A lone tryptophan lies among the acidic and basic side chains of the strands and loops that form this site on the target, a YbjN domain-containing protein from Pseudovibrio. The starting design is a helical minibinder of 89 residues.

Target: MLKKLALLVAMVTGFTSAAIANEINANQPESVAKALQDLGYQARMDTDAEGDPVIHSSVSGDRFNIRFYLCEDGEDCEGLQFRAGWDLDDGFDMERINKWNLERLVGKAYLDPESDPFLEMYVTTKGGLNEANFADVVDWWRVVMGEFMVYIQQEGA

Starting binder: KEEEIKEIYKKYPDKNTKKAQKKFAEKNPELYKEMKELLEEKYGEDLDNVDVIGPSYEEFKEILKDVDIKDIDPAELYFYAVYQKLKNN

Predicted structure:
Amino acid sequence: MLKKLALLVAMVTGFTSAAIANEINANQPESVAKALQDLGYQARMDTDAEGDPVIHSSVSGDRFNIRFYLCEDGEDCEGLQFRAGWDLDDGFDMERINKWNLERLVGKAYLDPESDPFLEMYVTTKGGLNEANFADVVDWWRVVMGEFMVYIQQEGA
Amino acid sequence: KEEEIKEIYKKYPDKNTKKAQKKFAEKNPELYKEMKELLEEKYGEDLDNVDVIGPSYEEFKEILKDVDIKDIDPAELYFYAVYQKLKNN
């Protein structure tokens, strides 16, 4: 009993006493929001319908969000998913989605049940991200989201 | 009702709703004009540049709790909730 309590206290004090300056981690959603703001993006903290953190933002005039994944009751999340979707007049073509996925390193695309396209990029933060690492992640998202926005507006022939 | 509200909400915060926004503006030109004015007043941007303005799920539920949502276009309900948040903040 006392050995287990001593371990719990040591783990808690060690975890809480660690200086995590400039570390960006999904288990600290405010660190993600602040880092995003420091890069010049809007970062509005919210809670999704399942009780998990979400950050709302935008780039190039269109919205995206950062969803938090692998959480325990809305806390201690391990990873992030950048996500954006678009409502299109006639939906989008599945063969063009497949072509996008075959030709791209980053940015998984899919169609929802209304045939509207979505783009996602998952990033683990296990072990913590530094500022330069996070900035590169966000820049990858900015580029791929911008390219996808153009791609979905093009006529498929 | 609460399940219907949840399903409506899941559709719109994840999508850029330019088609739905255009339809809302055509049907509700005075409300849409007021929404743009409130966005510019509060955030210094027009509606096209402030895509993250919208209610949380809890706000969405609260705004719609006394609204009869039957036979109303889900997109109209979402933009009504955006308007209510803008007006009351």

All structures and binding effects here are model predictions, and experiments might show something different. Each variant is made from and compared with the reference, the best design so far. Substitutions are always in the binder.

Problem: Binder Phe79, in helix 5, has no steady target contact. Does F79I lose or gain predicted affinity?

Solution: It gains predicted affinity and becomes the reference. Ile79 has no steady contact either, so the contacts do not explain the gain.

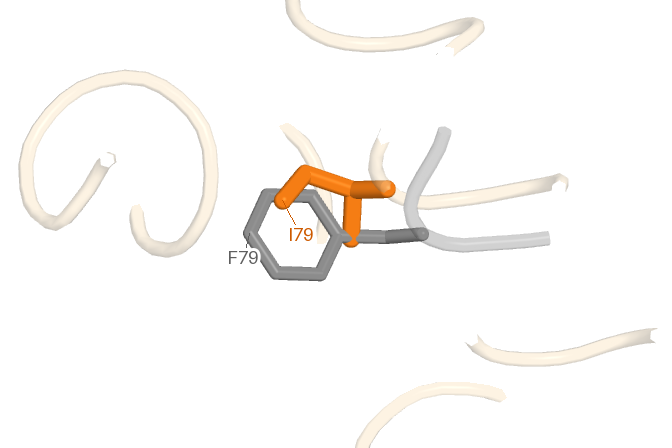
F79I, with the old side chain gray and the new orange; target residues, blue in close-ups, are too distant to appear. These views use one predicted model apiece and draw its polar contacts as dashes; the description keeps to bonds found in a majority of the models.

Problem: Binder loop residue Lys15 forms salt bridges with target Asp112, Glu114 and Asp116, while its neighbor Asn16 hydrogen-bonds to the target backbone at Arg63, Gly85 and Asp87. Would modelled binding be better or worse after K15E+N16E?

Solution: Far worse, with no reliable pose predicted. Two new carboxylates probably repel this acidic surface, though their effects cannot be separated.

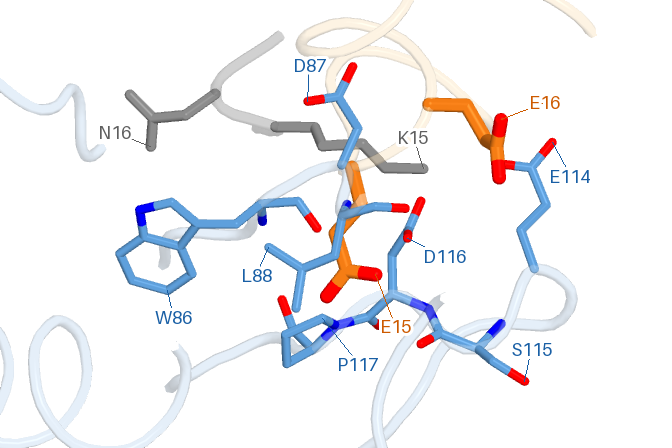
K15E+N16E laid onto the reference pose, near target Trp86, Asp87, Glu114 and Asp116.

Problem: Binder Pro13 makes a backbone hydrogen bond to target Asn65, binder Lys19 rests against target residues 87–89, and binder Asn49 grazes target Gly61. Predict the consequence of P13L+K19V+N49Q for engagement.

Solution: Stronger engagement is predicted, and all three carry forward. Leu13 adds a backbone bond to target Arg63, Val19 keeps one to target Asp87, and Gln49 stays peripheral. Binder Asp51 gains a backbone bond with target Gly61. Removing proline may let the end of helix 1 settle, but no substitution is isolated.

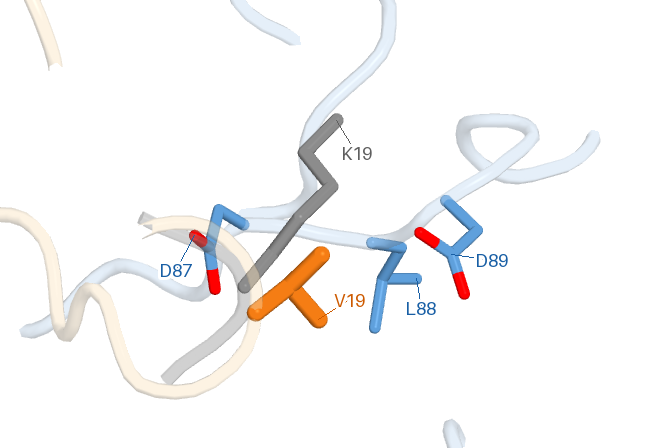
K19V beside target Asp87, Leu88 and Asp89.

Problem: Binder Asn16 nestles against target Asp62, Arg63 and Trp86 while bonding to the target backbone. Does N16D show enhanced predicted affinity?

Solution: No, it is diminished. Asp16 loses target Asp62 and Arg63, and binder residues 18–20 lose their backbone bonds to target Asp87. The likely reason is that aspartate lacks the amide's hydrogen-bond donor and brings negative charge between two acids.

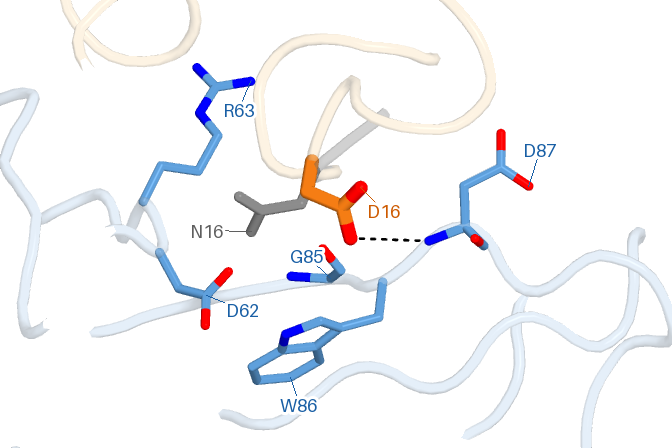
N16D among target Asp62, Arg63, Gly85, Trp86 and Asp87.

Problem: Binder loop residue Asp14 pairs with target Arg67 and Arg83, and the backbone of binder Ala20 bonds to target Asp87. Would D14E+A20H make the binder better?

Solution: Probably not; it looks far worse, and no dependable pose emerges. Glutamate may overreach the arginines, or histidine may crowd the start of helix 2.

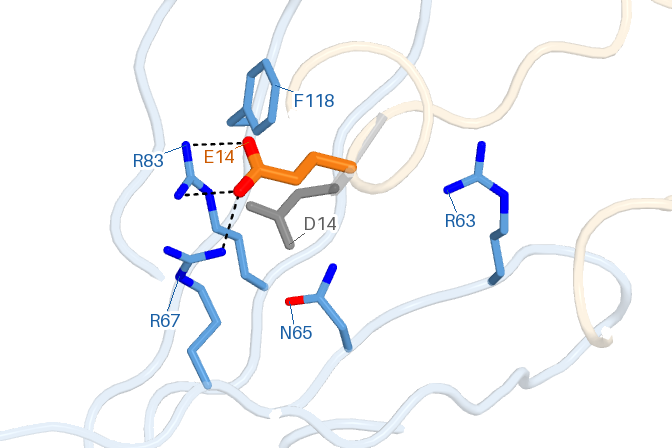
D14E near target Asn65, Arg67 and Arg83.

Problem: Binder Lys6 pairs with target Glu50, Leu13 bonds through its backbone to target Arg63 and Asn65, Lys15 meets the acidic cluster, and Ser56 brushes target Asp46. Does K6Y+L13F+K15D+S56Y lose or gain predicted affinity?

Solution: It loses a great deal, and its computed placement is uncertain. Charge reversal at position 15 is a plausible cause, although the other substitutions may contribute.

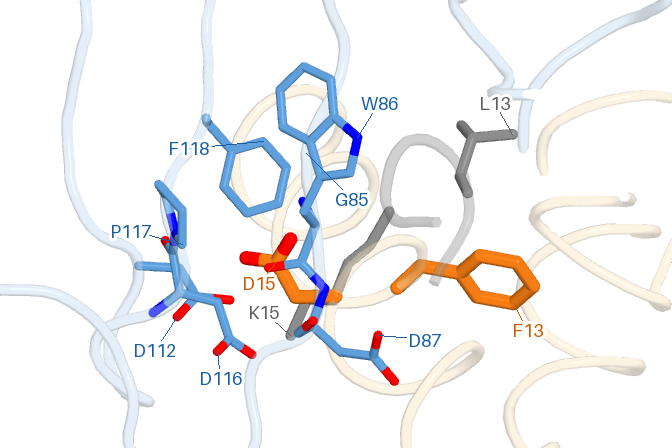
K15D+L13F laid onto the reference pose, near target Asp112, Asp116 and Phe118.

Problem: The backbone of binder Tyr12 bonds to target Arg63, and binder Lys18, in helix 2, forms a salt bridge with target Asp62. Would modelled binding be better or worse after Y12A+K18V?

Solution: Far worse, apparently. Ala12 keeps its backbone bond, but Val18 loses both the bridge and a backbone bond to target Asp87. Binder Val50 and Asp51 also let go of target Gly61. Lost charge pairing probably matters, and tyrosine's bulk may have supported the nearby structure.

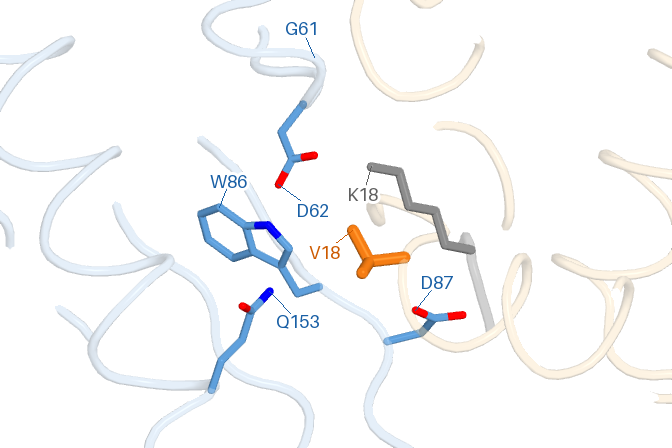
K18V near target Gly61, Asp62 and Asp87.

Problem: Binder Val19 and Ala20 both offer backbone hydrogen bonds to target Asp87. Predict the consequence of V19Q+A20F for engagement.

Solution: Weaker engagement is expected. Gln19 reaches target Leu88 and Asp89, but binder residues 18–20 all lose their bonds to target Asp87. Added bulk may keep the start of helix 2 from seating against that residue.

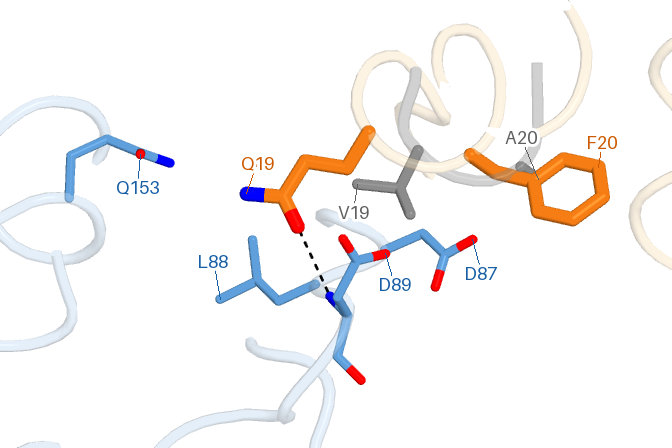
V19Q+A20F beside target Asp87, Leu88 and Asp89.

Problem: In helix 1, binder Lys6 touches target Ala49 and Glu50, and binder Tyr12 bonds to target Arg63. Does K6N+Y12L show enhanced predicted affinity?

Solution: No, it is greatly diminished. Asn6 makes no lasting contact, while Leu12 keeps the backbone bond. Despite new hydrogen bonds elsewhere, binder Val50 and Asp51 again leave target Gly61. That repetition suggests a supporting role for Tyr12, though losing the Lys6 salt bridge may also hurt.

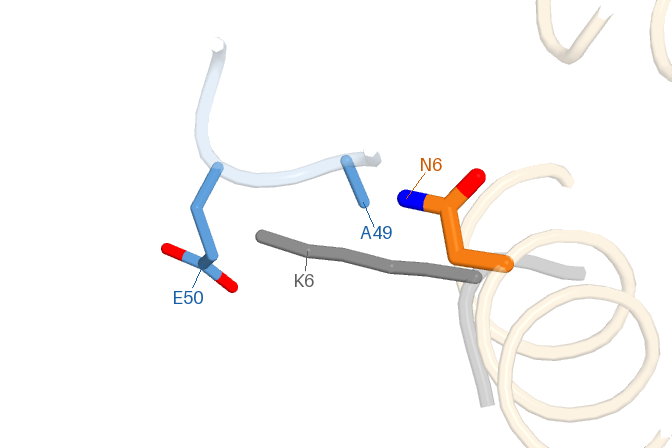
K6N beside target Ala49 and Glu50.

Problem: Binder Tyr12 and Asn16 contact target Arg63, binder Val19 meets target Asp87, and binder Val50 lies against target Gly61. Would Y12E+N16W+V19K+V50L make the binder better?

Solution: Probably not; it looks far worse and cannot be placed reliably. Tryptophan seems unlikely to fit asparagine's niche along the target backbone, but the other changes confound that reading.

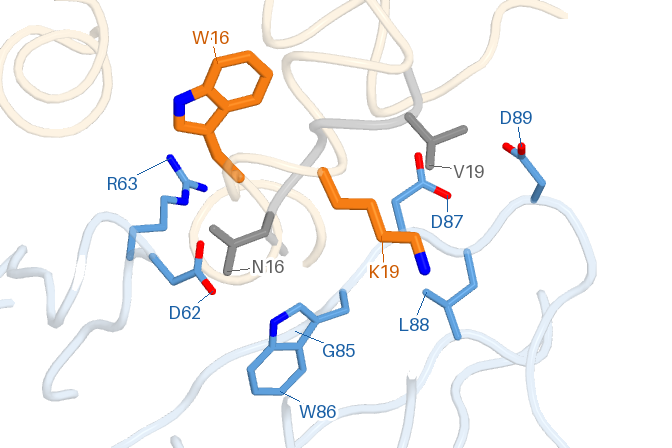
N16W+V19K near target Asp62, Arg63, Trp86 and Asp87.

Problem: Binder Ile53 leans on target His56 and Arg63, binder Thr17 skims target Asp87, and binder Tyr43 and Lys70 lack steady contacts. Does T17A+Y43K+I53T+K70S lose or gain predicted affinity?

Solution: It gains in the prediction and becomes the reference. Thr53 retains only target His56, Ala17 remains marginal, Ser70 stays uninvolved, and Lys43 approaches the like-charged target Arg44. These contacts leave the improvement unexplained.

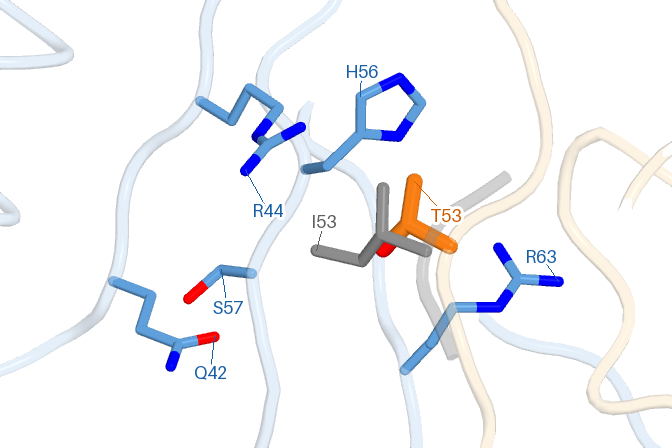
I53T near target Arg44, His56 and Arg63.

Problem: Binder Asp14 bridges target Arg67 and Arg83 and hydrogen-bonds to target Asn65 and Gly85. Would modelled binding be better or worse after D14G?

Solution: Far worse, with no trustworthy pose predicted. This single substitution isolates position 14. Glycine removes the arginines' charge partner and probably loosens the loop too.

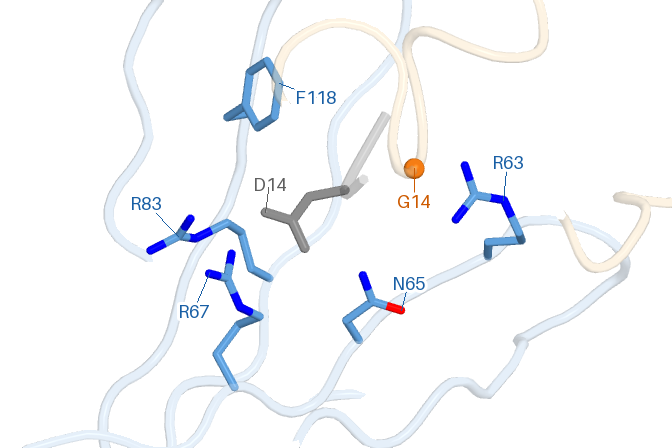
D14G laid onto the reference pose, near target Asn65, Arg67 and Arg83.

Problem: Binder Lys6 and Tyr57 both touch target Ala49, while binder Asn16 bonds to the target backbone. Predict the consequence of K6R+N16D+Y57K for engagement.

Solution: Much weaker engagement is predicted, without a settled pose. N16D alone is already unfavorable on an earlier reference, and the larger drop suggests a further cost from its companions.

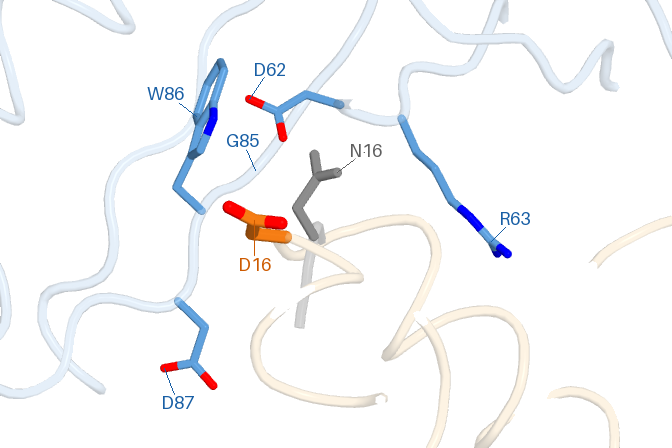
N16D beside target Asp62, Arg63 and Asp87.

Problem: Binder Ala17 grazes target Asp87, and binder Lys85, in helix 5, sits near target Arg44. Does A17T+K85S show enhanced predicted affinity?

Solution: Yes, it is enhanced, and both carry forward. The restored Thr17 remains marginal and Ser85 makes no steady contact. Binder Gly54 gains a backbone bond to target Arg44, and binder Lys23 pairs with target Asp89. Relief of repulsion near that arginine is plausible, though K85S is not tested alone.

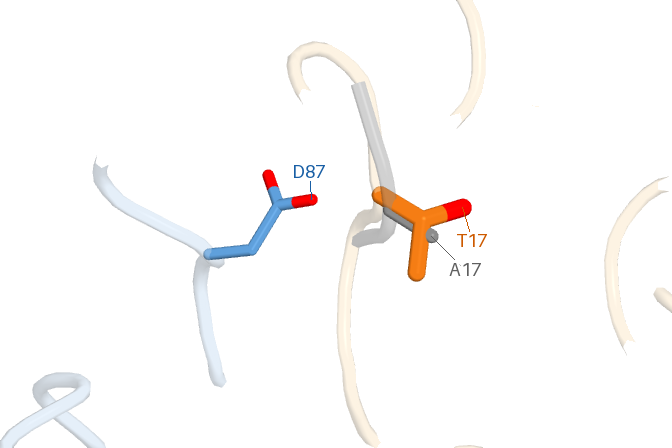
A17T beside target Asp87.

Problem: Binder Lys11 pairs with target Glu114, binder Lys15 with the whole acidic cluster, and binder Thr53 rests on target His56. Would K11H+K15Q+T53N make the binder better?

Solution: Probably not; it looks far worse. Gln15 still lies against target Trp86 and Phe118 and hydrogen-bonds to target Asp116, but both lysines' salt bridges vanish. His11 and Asn53 make only glancing contact. Neutral side chains seem a poor match for this concentration of acids.

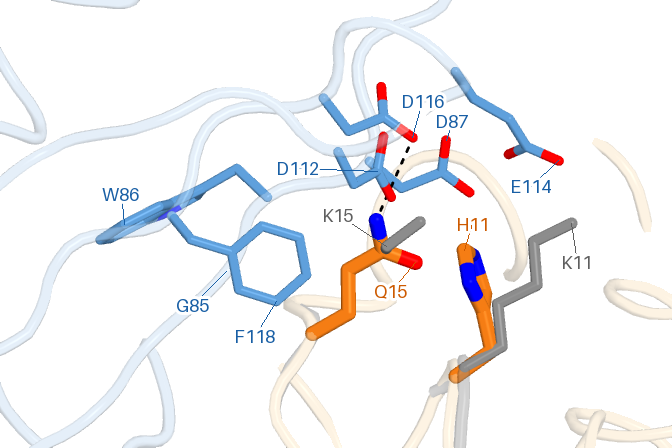
K15Q+K11H near target Asp112, Glu114, Asp116 and Phe118.

Problem: Binder Lys6, Lys15 and Lys18 pair with the target's Glu50, acidic cluster and Asp62, respectively. Does K6S+K15Y+K18R lose or gain predicted affinity?

Solution: It loses heavily in the prediction. Arg18 preserves its salt bridge, whereas Ser6 and Tyr15 forfeit theirs. Tyr15 keeps much of the packing and hydrogen-bonds to target Asp116, so the missing charges are the likelier cause.

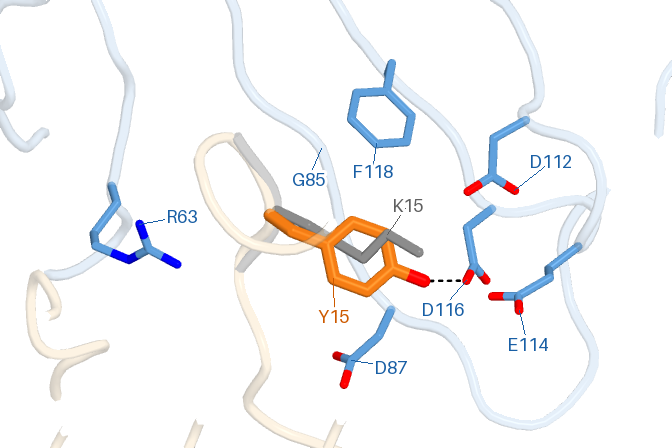
K15Y among target Asp112, Glu114, Asp116 and Phe118.

Problem: In a binder loop, Glu45 brushes target Gln42, Gln49 skims target Ser60 and Gly61, and Val50 sits against that glycine. Would modelled binding be better or worse after E45R+Q49L+V50H?

Solution: Worse, apparently. Arg45 and Leu49 make no steady contact, and His50 only grazes the target. Binder Asp51 loses its backbone bond with target Gly61 and its salt bridge with target Arg63, suggesting that the loop shifts.

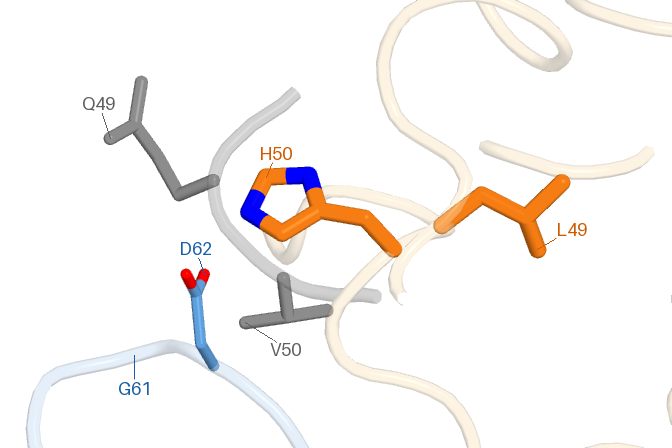
V50H+Q49L near target Gly61 and Asp62, with the reference binder laid onto the variant's pose.

The best design overall is the A17T+K85S variant, predicted to be far better than the start. Its net substitutions are P13L+K19V+Y43K+N49Q+I53T+K70S+F79I+K85S.

Final binder: KEEEIKEIYKKYLDKNTKVAQKKFAEKNPELYKEMKELLEEKKGEDLDQVDVTGPSYEEFKEILKDVDISDIDPAELYIYAVYQSLKNN

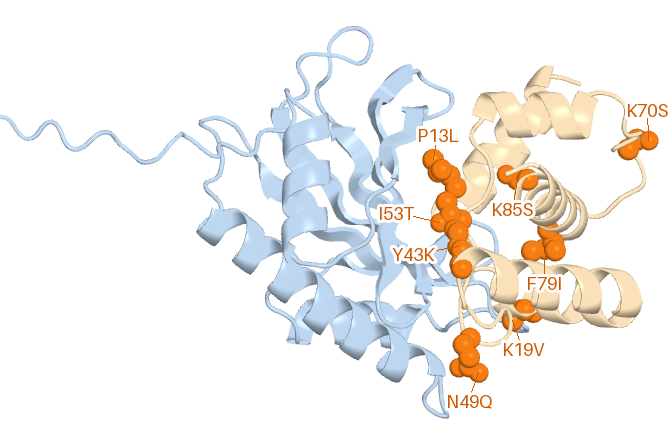
The final complex, with the target pale blue, the binder pale orange and side chains that differ from the start as orange spheres.

The predictions favor an interface carried by binder residues 14–16: aspartate facing target Arg67 and Arg83, lysine reaching target Asp112, Glu114 and Asp116, and asparagine bonding to the backbone around target Trp86. Only positions 14 and 16 of this trio are tested alone.

Combined substitutions suggest keeping binder lysines at 6, 11 and 18 opposite target acids, and tyrosine at 12. They also favor compact residues at 19 and 20 beside target Asp87, valine at 50 against target Gly61, and perhaps a neutral residue at 85. The predictions disfavor acids at 15 or 16, loss of charge at 14 or 15, and bulky side chains where the two backbones meet.